# Editing a minibinder against a response regulator receiver domain

The target is a putative response regulator receiver domain protein from Desulfatiglans.

Target sequence: MGEHPSVKVLIVEKSAEISQTLKSILEKRGFDISMEPGAEKGLQLLKEGGVALAFAGSTEEGIPTLELMRKIVMQSPMTSLILISELGNEELHEKAEGYGILGNIRPQAPTDGLDELIDTFDNIHKTLRTRK

Starting binder sequence: NEDKKKIKEFLKYIEELLEDLEELVEEEDNEELEEIYDEMEDAVNDIRYKVKKEEMSPEEAIIAFARVFRKELIEVSRVLKRLRRRR

The two are predicted to dock like this:
Amino acid sequence: MGEHPSVKVLIVEKSAEISQTLKSILEKRGFDISMEPGAEKGLQLLKEGGVALAFAGSTEEGIPTLELMRKIVMQSPMTSLILISELGNEELHEKAEGYGILGNIRPQAPTDGLDELIDTFDNIHKTLRTRK
Amino acid sequence: NEDKKKIKEFLKYIEELLEDLEELVEEEDNEELEEIYDEMEDAVNDIRYKVKKEEMSPEEAIIAFARVFRKELIEVSRVLKRLRRRR
């Protein structure tokens, strides 16, 4: 991965199929991936610091996705956030955009739009945080 | 306490991002980036003032900072994408 430490990404999602799909794509881009099916352990990892990007989906605890989103923002406000949800565009606009998420991916098609969201994250992170 | 420590660490991170964005504005000499920088700086100052006046709780401040910076950083990415295509 070159001369710099790999960027840490956390996937909070109970579906192993979705998590493994995301991990495969993210690893090809050089990210360091942690996967947690439970929200409690995911939030604990965020508390330890160093997570630059997180995916927030369905959890073993069954917490509503918007509640998990709020907990992640409170625990690690500097972590970029992508939701994994079936929330409609209007609901995302009304309830999620105010927390500054990068976007949302669908559980049934988790790769749709994913590359664009990751490119947005990379552009911000690479340009502003690694230019030194 | 822990909430106040988180706000201080987050503010330090925000100030570092603002410094990096200021350098980028100077390098690109781009009016859109300059406007984004100005809006972010104004929002940070407003939130800091409201926290000092106890008009905003630590939790509200963290959310407000996160909203401002995450939204504006997406706009930075859009501008950079356009500038890169023109080069």

All structures and binding outcomes described here are predicted by computation, and none is measured.

## Trial 1

The starting binder, the first baseline, receives E to D at position 27 and R to E at position 70. E27, in helix 1, forms a salt bridge with target R131. R70, in helix 3, lies against target G100 and hydrogen-bonds to the backbone of P77, T79 and Y99.

The prediction: no real change in binding, so the baseline stays. D27 keeps the salt bridge, while E70 loses the hydrogen bonds and rests on target G100 and I101. A new hydrogen bond from binder R84 to target N123 may compensate.

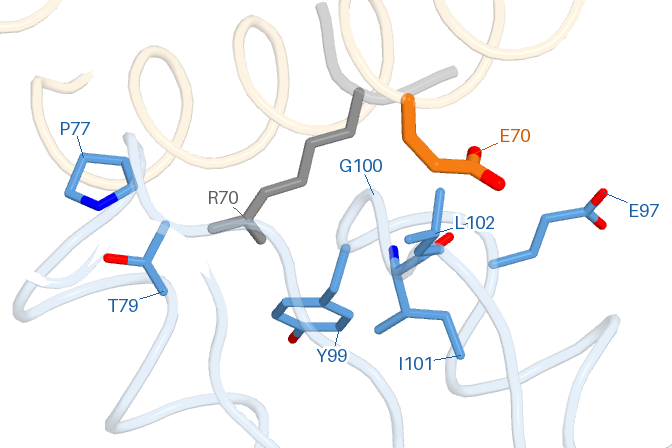
R to E at position 70 (old side chain gray, new orange), with target residues including P77, T79, Y99 and G100 in blue. Only one of the repeated predictions is pictured each time, with dashes for its possible hydrogen bonds; only those that persist from model to model count as bonds in the text.

## Trial 2

Helix 3 receives K to V at position 71 and L to K at position 73. K71 grazes target G100, and L73 packs against target I124 and L128.

The variant's affinity is estimated to be lower than the baseline's, and both edits are dropped. No reliable bound structure emerges. Placing a charge against hydrophobic residues is a plausible cost, though neither edit is tested alone.

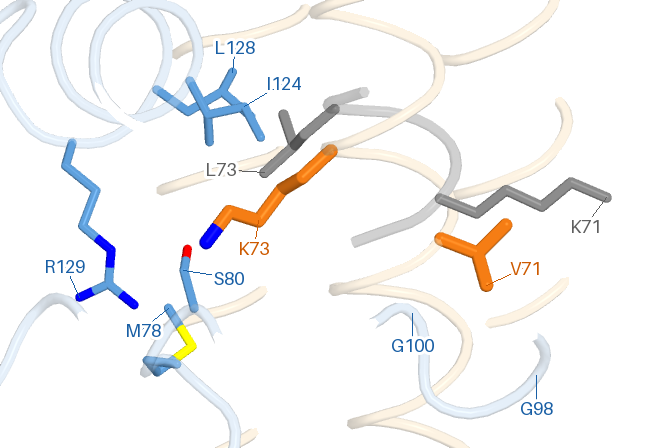
K to V at position 71 and L to K at position 73, with target G100, I124 and L128.

## Trial 3

The edit is A to L at position 66, in helix 3, where alanine lightly touches target V73 and P77.

It is expected to leave the complex about as stable, and is not kept. Leucine also reaches target Y99 and G100, but its contacts are probably too slight to matter.

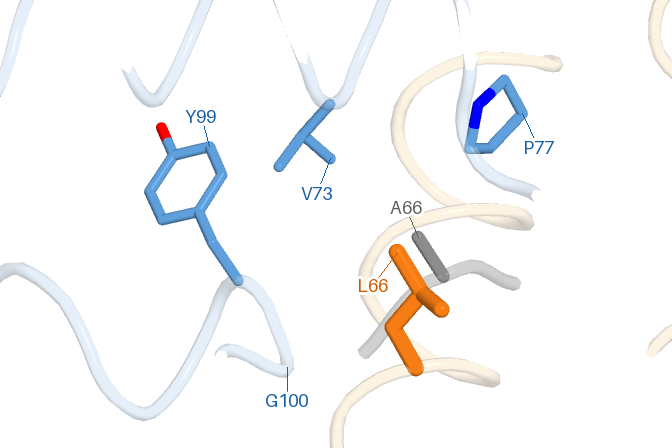
A to L at position 66, with target V73, P77, Y99 and G100.

## Trial 4

The edits are K to L at position 6 and I to L at position 63. K6, in helix 1, hydrogen-bonds to the backbone of target M74. I63, in helix 3, sits against target M74 and Y99.

One would expect this variant to bind about as tightly as the baseline, which stands. L63 preserves the packing, L6 meets target P77 instead of M74, and binder E23 gains a salt bridge to target R131. The exchanges appear to balance.

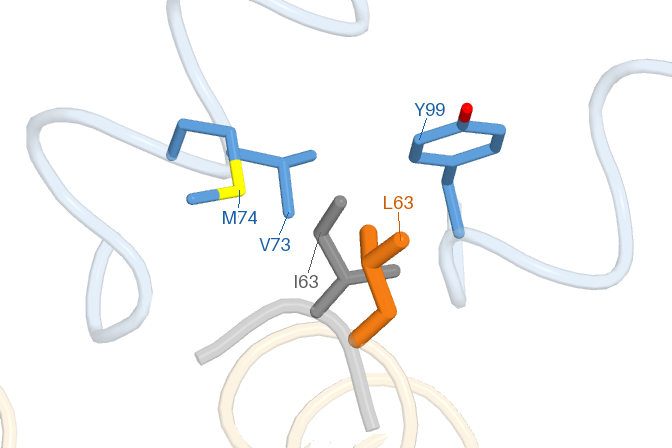
I to L at position 63, with target V73, M74 and Y99.

## Trial 5

Helix 1 receives K to I at position 6 and D to N at position 20. K6 bonds to the target's M74 backbone, and D20 forms a salt bridge with target K132.

The prediction: a better binder, which becomes the baseline. I6 packs against target P77. N20 hydrogen-bonds to the backbone of target L128 and contacts L128 and R131, while binder L21 also reaches L128. Unlike aspartate, asparagine can donate a hydrogen bond to a carbonyl, which may help, although the two edits' effects cannot be separated.

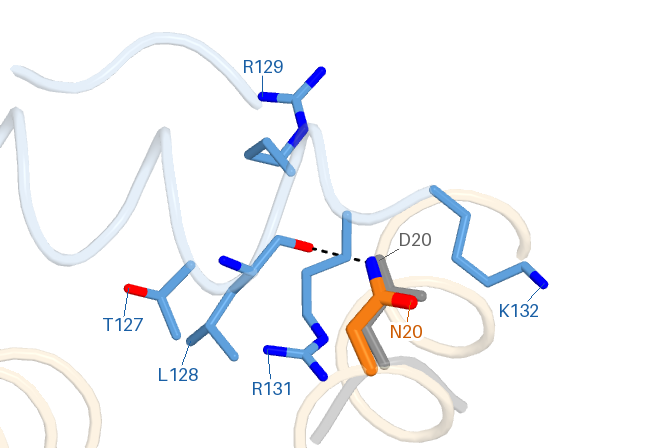
D to N at position 20, with target L128, R131 and K132.

## Trial 6

The edit is A to G at position 43, a helix 2 site without steady target contact.

Affinity is estimated to be close to the baseline's, and alanine stays. Glycine likewise makes no lasting contact, and its usual cost to a helix is not evident.

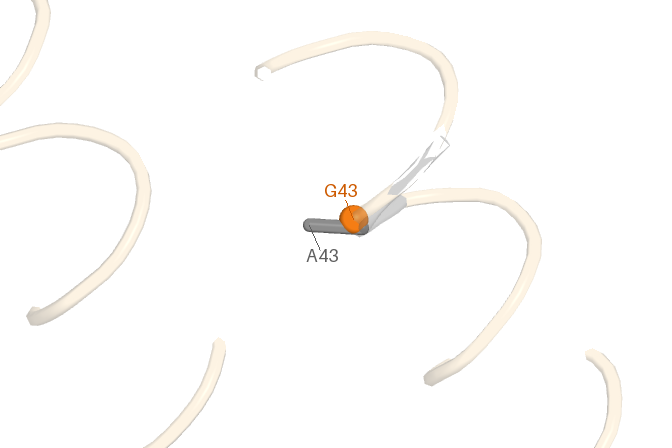
A to G at position 43, with no target residue near enough to draw.

## Trial 7

The edit is R to G at position 67, in helix 3, where arginine rests on target G98.

The complex is expected to be about as strong as before, so the baseline holds. Glycine only brushes target G98, Y99 and G100, suggesting that arginine's contact contributes little.

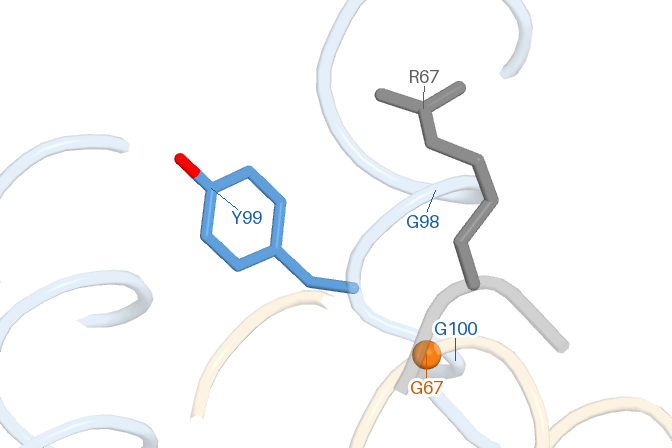
R to G at position 67, with target G98, Y99 and G100.

## Trial 8

The edit is L to M at position 80, in helix 3, where leucine packs against target T127.

One would expect binding about as tight as the baseline's, and leucine stays. Methionine only skims T127, while binder I6 gains contact with target Q75. Close packing at position 80 seems dispensable.

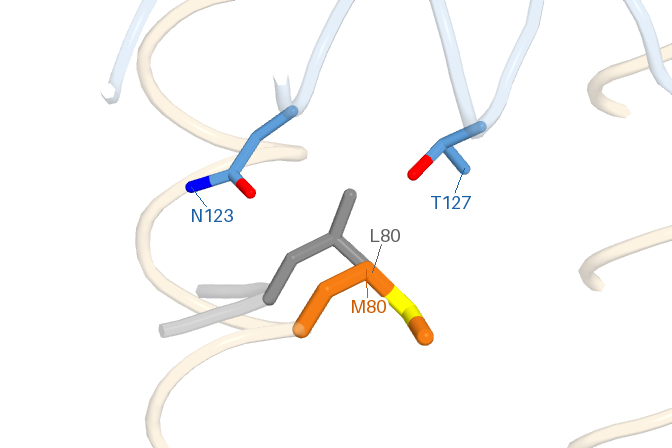
L to M at position 80, with target N123 and T127.

## Trial 9

The edit is R to H at position 70. In the current baseline, this arginine lies against target G100 without its original hydrogen bonds.

The modelled result: a better binder, and the new baseline. Histidine hydrogen-bonds to the backbone of target P77 and packs against S80 and G100. Binder F69 gains contact with target M78 and R129, and binder V76 with target L128. The compact ring may let helix 3 settle closer.

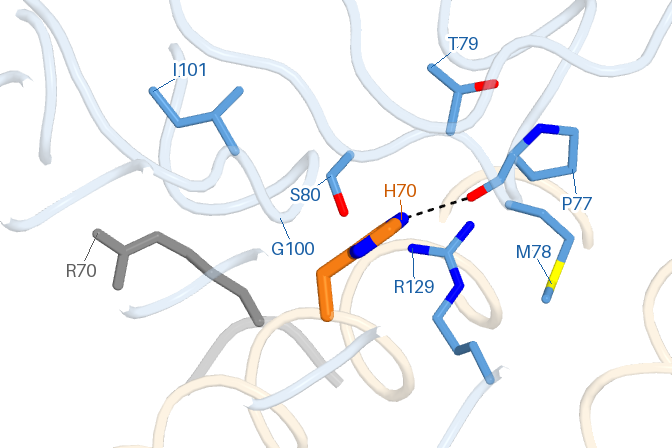
R to H at position 70, with target P77, M78, S80 and G100.

## Trial 10

The edit is S to T at position 77, in helix 3. Serine touches target T120 and hydrogen-bonds to N123.

The variant's affinity is estimated to fall below the baseline's, and it is discarded. Threonine contacts target N123 and I124 but lacks the hydrogen bond. Binder F69 gains packing with target L128, which binder N20 and L21 lose, and binder L24 leaves target T127. The extra methyl group may push helix 1 out of position indirectly.

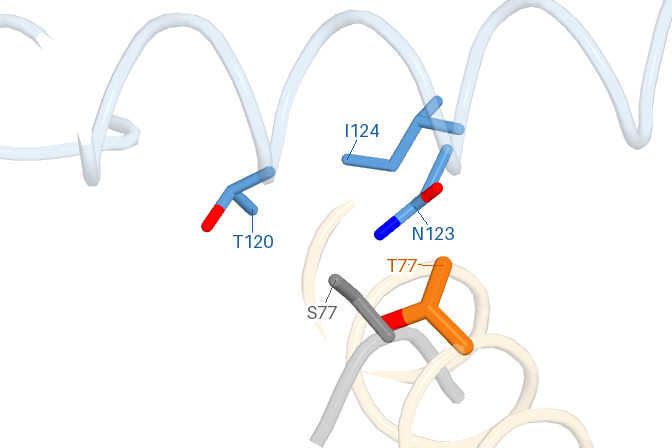
S to T at position 77, with target T120, N123 and I124.

## Trial 11

The edit is E to R at position 41, in helix 2, where glutamate has no regular target partner.

This charge reversal is expected to leave the complex's strength essentially unchanged, and is not kept. Arginine finds no partner either, which probably explains the tolerance, though binder F69 loses contact with target M78.

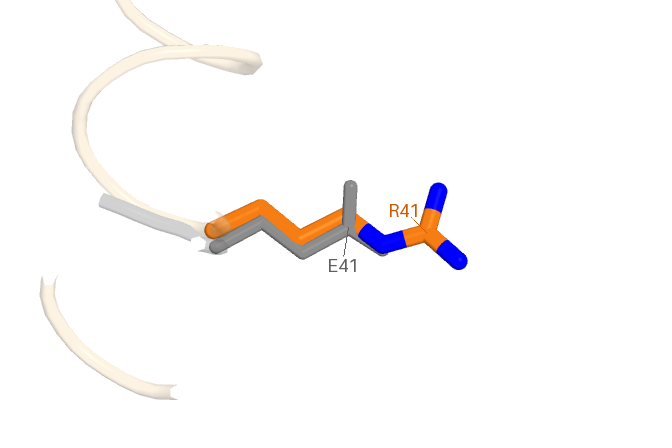
E to R at position 41, with no target residue near enough to draw.

## Trial 12

The edits are N to W at position 20 and E to W at position 59. N20 packs against target L128 and bonds to its backbone. E59, in helix 3, lies against target M74.

One would expect this variant to bind far more weakly than the baseline, which stays. The complex cannot be modelled with confidence. The bulky rings may not fit, and N20's hydrogen bond may be missed, but neither edit can be singled out.

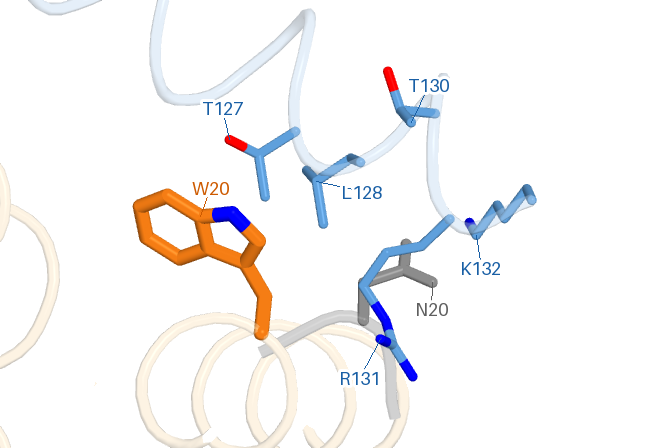
N to W at position 20, with target L128, R131 and K132.

## Trial 13

The edit is E to I at position 59, where glutamate contacts target M74.

The prediction: a worse binder, not carried forward. Isoleucine still meets M74, and binder F69 loses target M78. That loss is tolerated in trial 11, so the contacts do not explain this result.

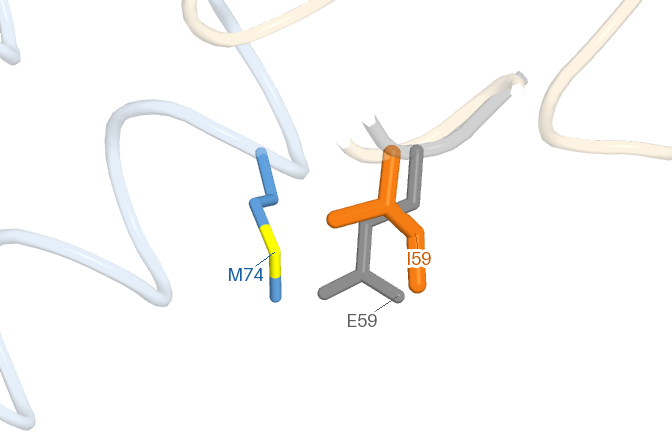
E to I at position 59, with target M74.

## Trial 14

The edit is L to V at position 80, where leucine rests on target T127.

Affinity is estimated to be near the baseline's, and leucine remains. Valine just reaches target N123 and T127. Binder L24, H70 and S77 gain contacts while F69 loses packing, perhaps evening out the effect.

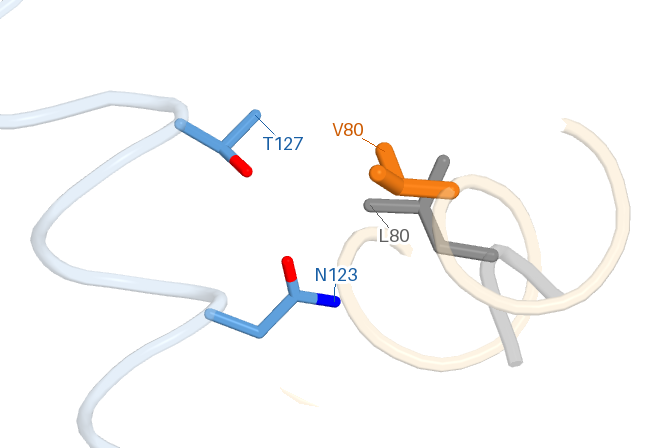
L to V at position 80, with target N123 and T127.

## Trial 15

The edit is R to G at position 67, now in a baseline carrying H70. Arginine still lies against target G98.

The edit is expected to strengthen the complex, and joins the baseline. Glycine again grazes target G98, Y99 and G100. Binder H70 gains packing with target M78, while binder F69 loses M78 and R129. Since only position 70 differs from trial 7, removing the long side chain may help histidine seat itself.

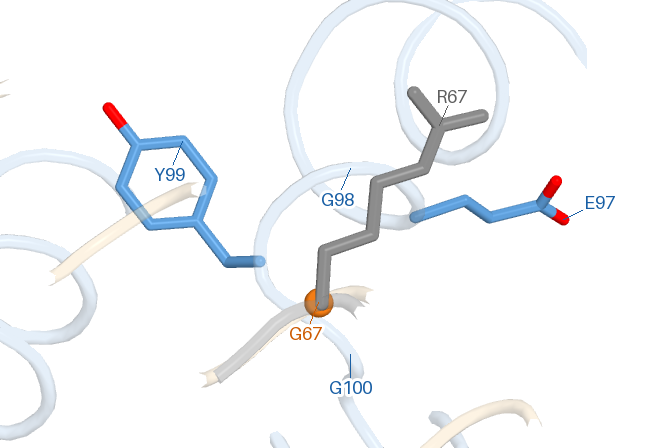
R to G at position 67, with target E97, G98, Y99 and G100.

## Trial 16

The edit is S to T at position 77, now alongside G67. Serine still touches target T120 and bonds to N123.

One would expect much weaker binding than the baseline's, and serine stays. Threonine again trades the hydrogen bond for packing against target N123 and I124. Binder L73 gains target L128, but L21, E23 and L24 in helix 1 lose target L128, R131 and T127, respectively. The site seems to lack room for a branched side chain.

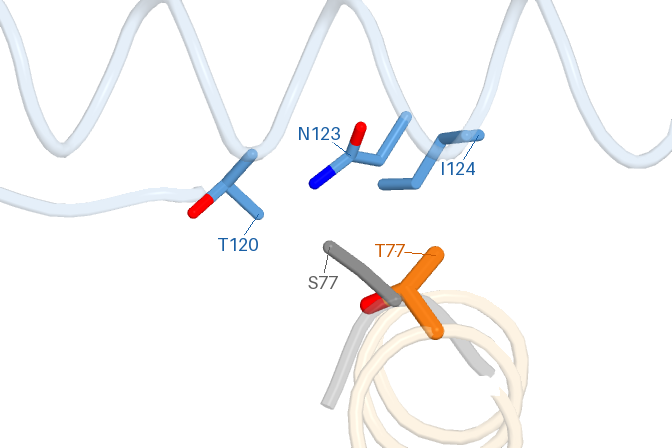
S to T at position 77, with target T120, N123 and I124.

## Trial 17

The edit is E to D at position 19, a helix 1 site without persistent target contact.

The computed outcome: no appreciable change in binding, and the baseline holds. Aspartate keeps the charge and also lacks a steady partner, so the interface probably senses little difference.

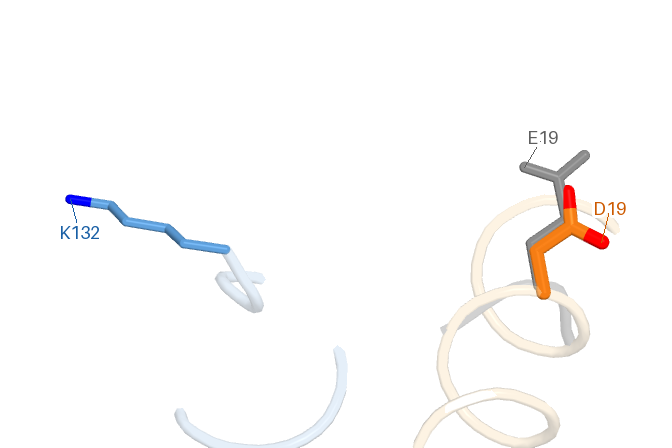
E to D at position 19, with target K132.

## Trial 18

The edit is L to V at position 17, in helix 1, where leucine packs against target L128.

The variant's affinity is estimated to be higher than the baseline's, and it is adopted. Valine only lightly touches target L128 and R129, while binder L73 gains packing against L128. The smaller side chain may leave room for that contact.

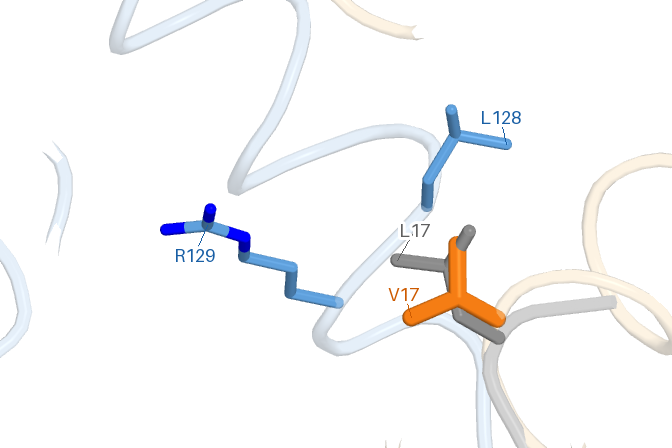
L to V at position 17, with target L128 and R129.

## The final design and what the target wants

The best design carries K to I at position 6, L to V at position 17, D to N at position 20, R to G at position 67 and R to H at position 70. It is predicted to bind far better than the starting binder, with a confidently modelled interface.

Final sequence: NEDKKIIKEFLKYIEEVLENLEELVEEEDNEELEEIYDEMEDAVNDIRYKVKKEEMSPEEAIIAFAGVFHKELIEVSRVLKRLRRRR

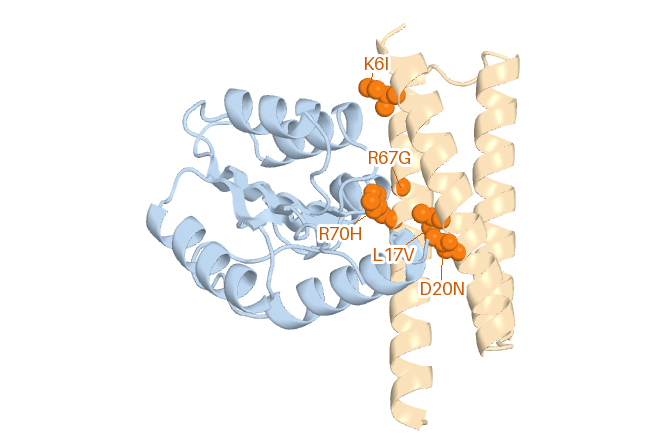
The final complex, with the target pale blue, the binder pale orange and side chains that differ from the start as orange spheres.

The predictions favor hydrophobic coverage of two target patches by helices 1 and 3. Binder I6, F10, Y13, I62, I63 and A66 cover the patch formed by target M74, P77, M78 and Y99. Binder L21, L24, L73, V76 and L80 cover target I124, T127 and L128.

They also favor compact hydrogen-bonding side chains: asparagine at position 20 for the target's L128 backbone, histidine at 70 for its P77 and T79 backbone, and serine at 77 for its N123. Acidic residues complete the fit, with binder E23 and E27 pairing with target R131, and binder E59 with target R70. Smaller residues are preferred at 17 and, once H70 is present, at 67.

The predictions argue against threonine at 77 and isoleucine at 59. Less certainly, since they come from paired edits, lysine at 73 and tryptophan at 20 or 59 are also best avoided.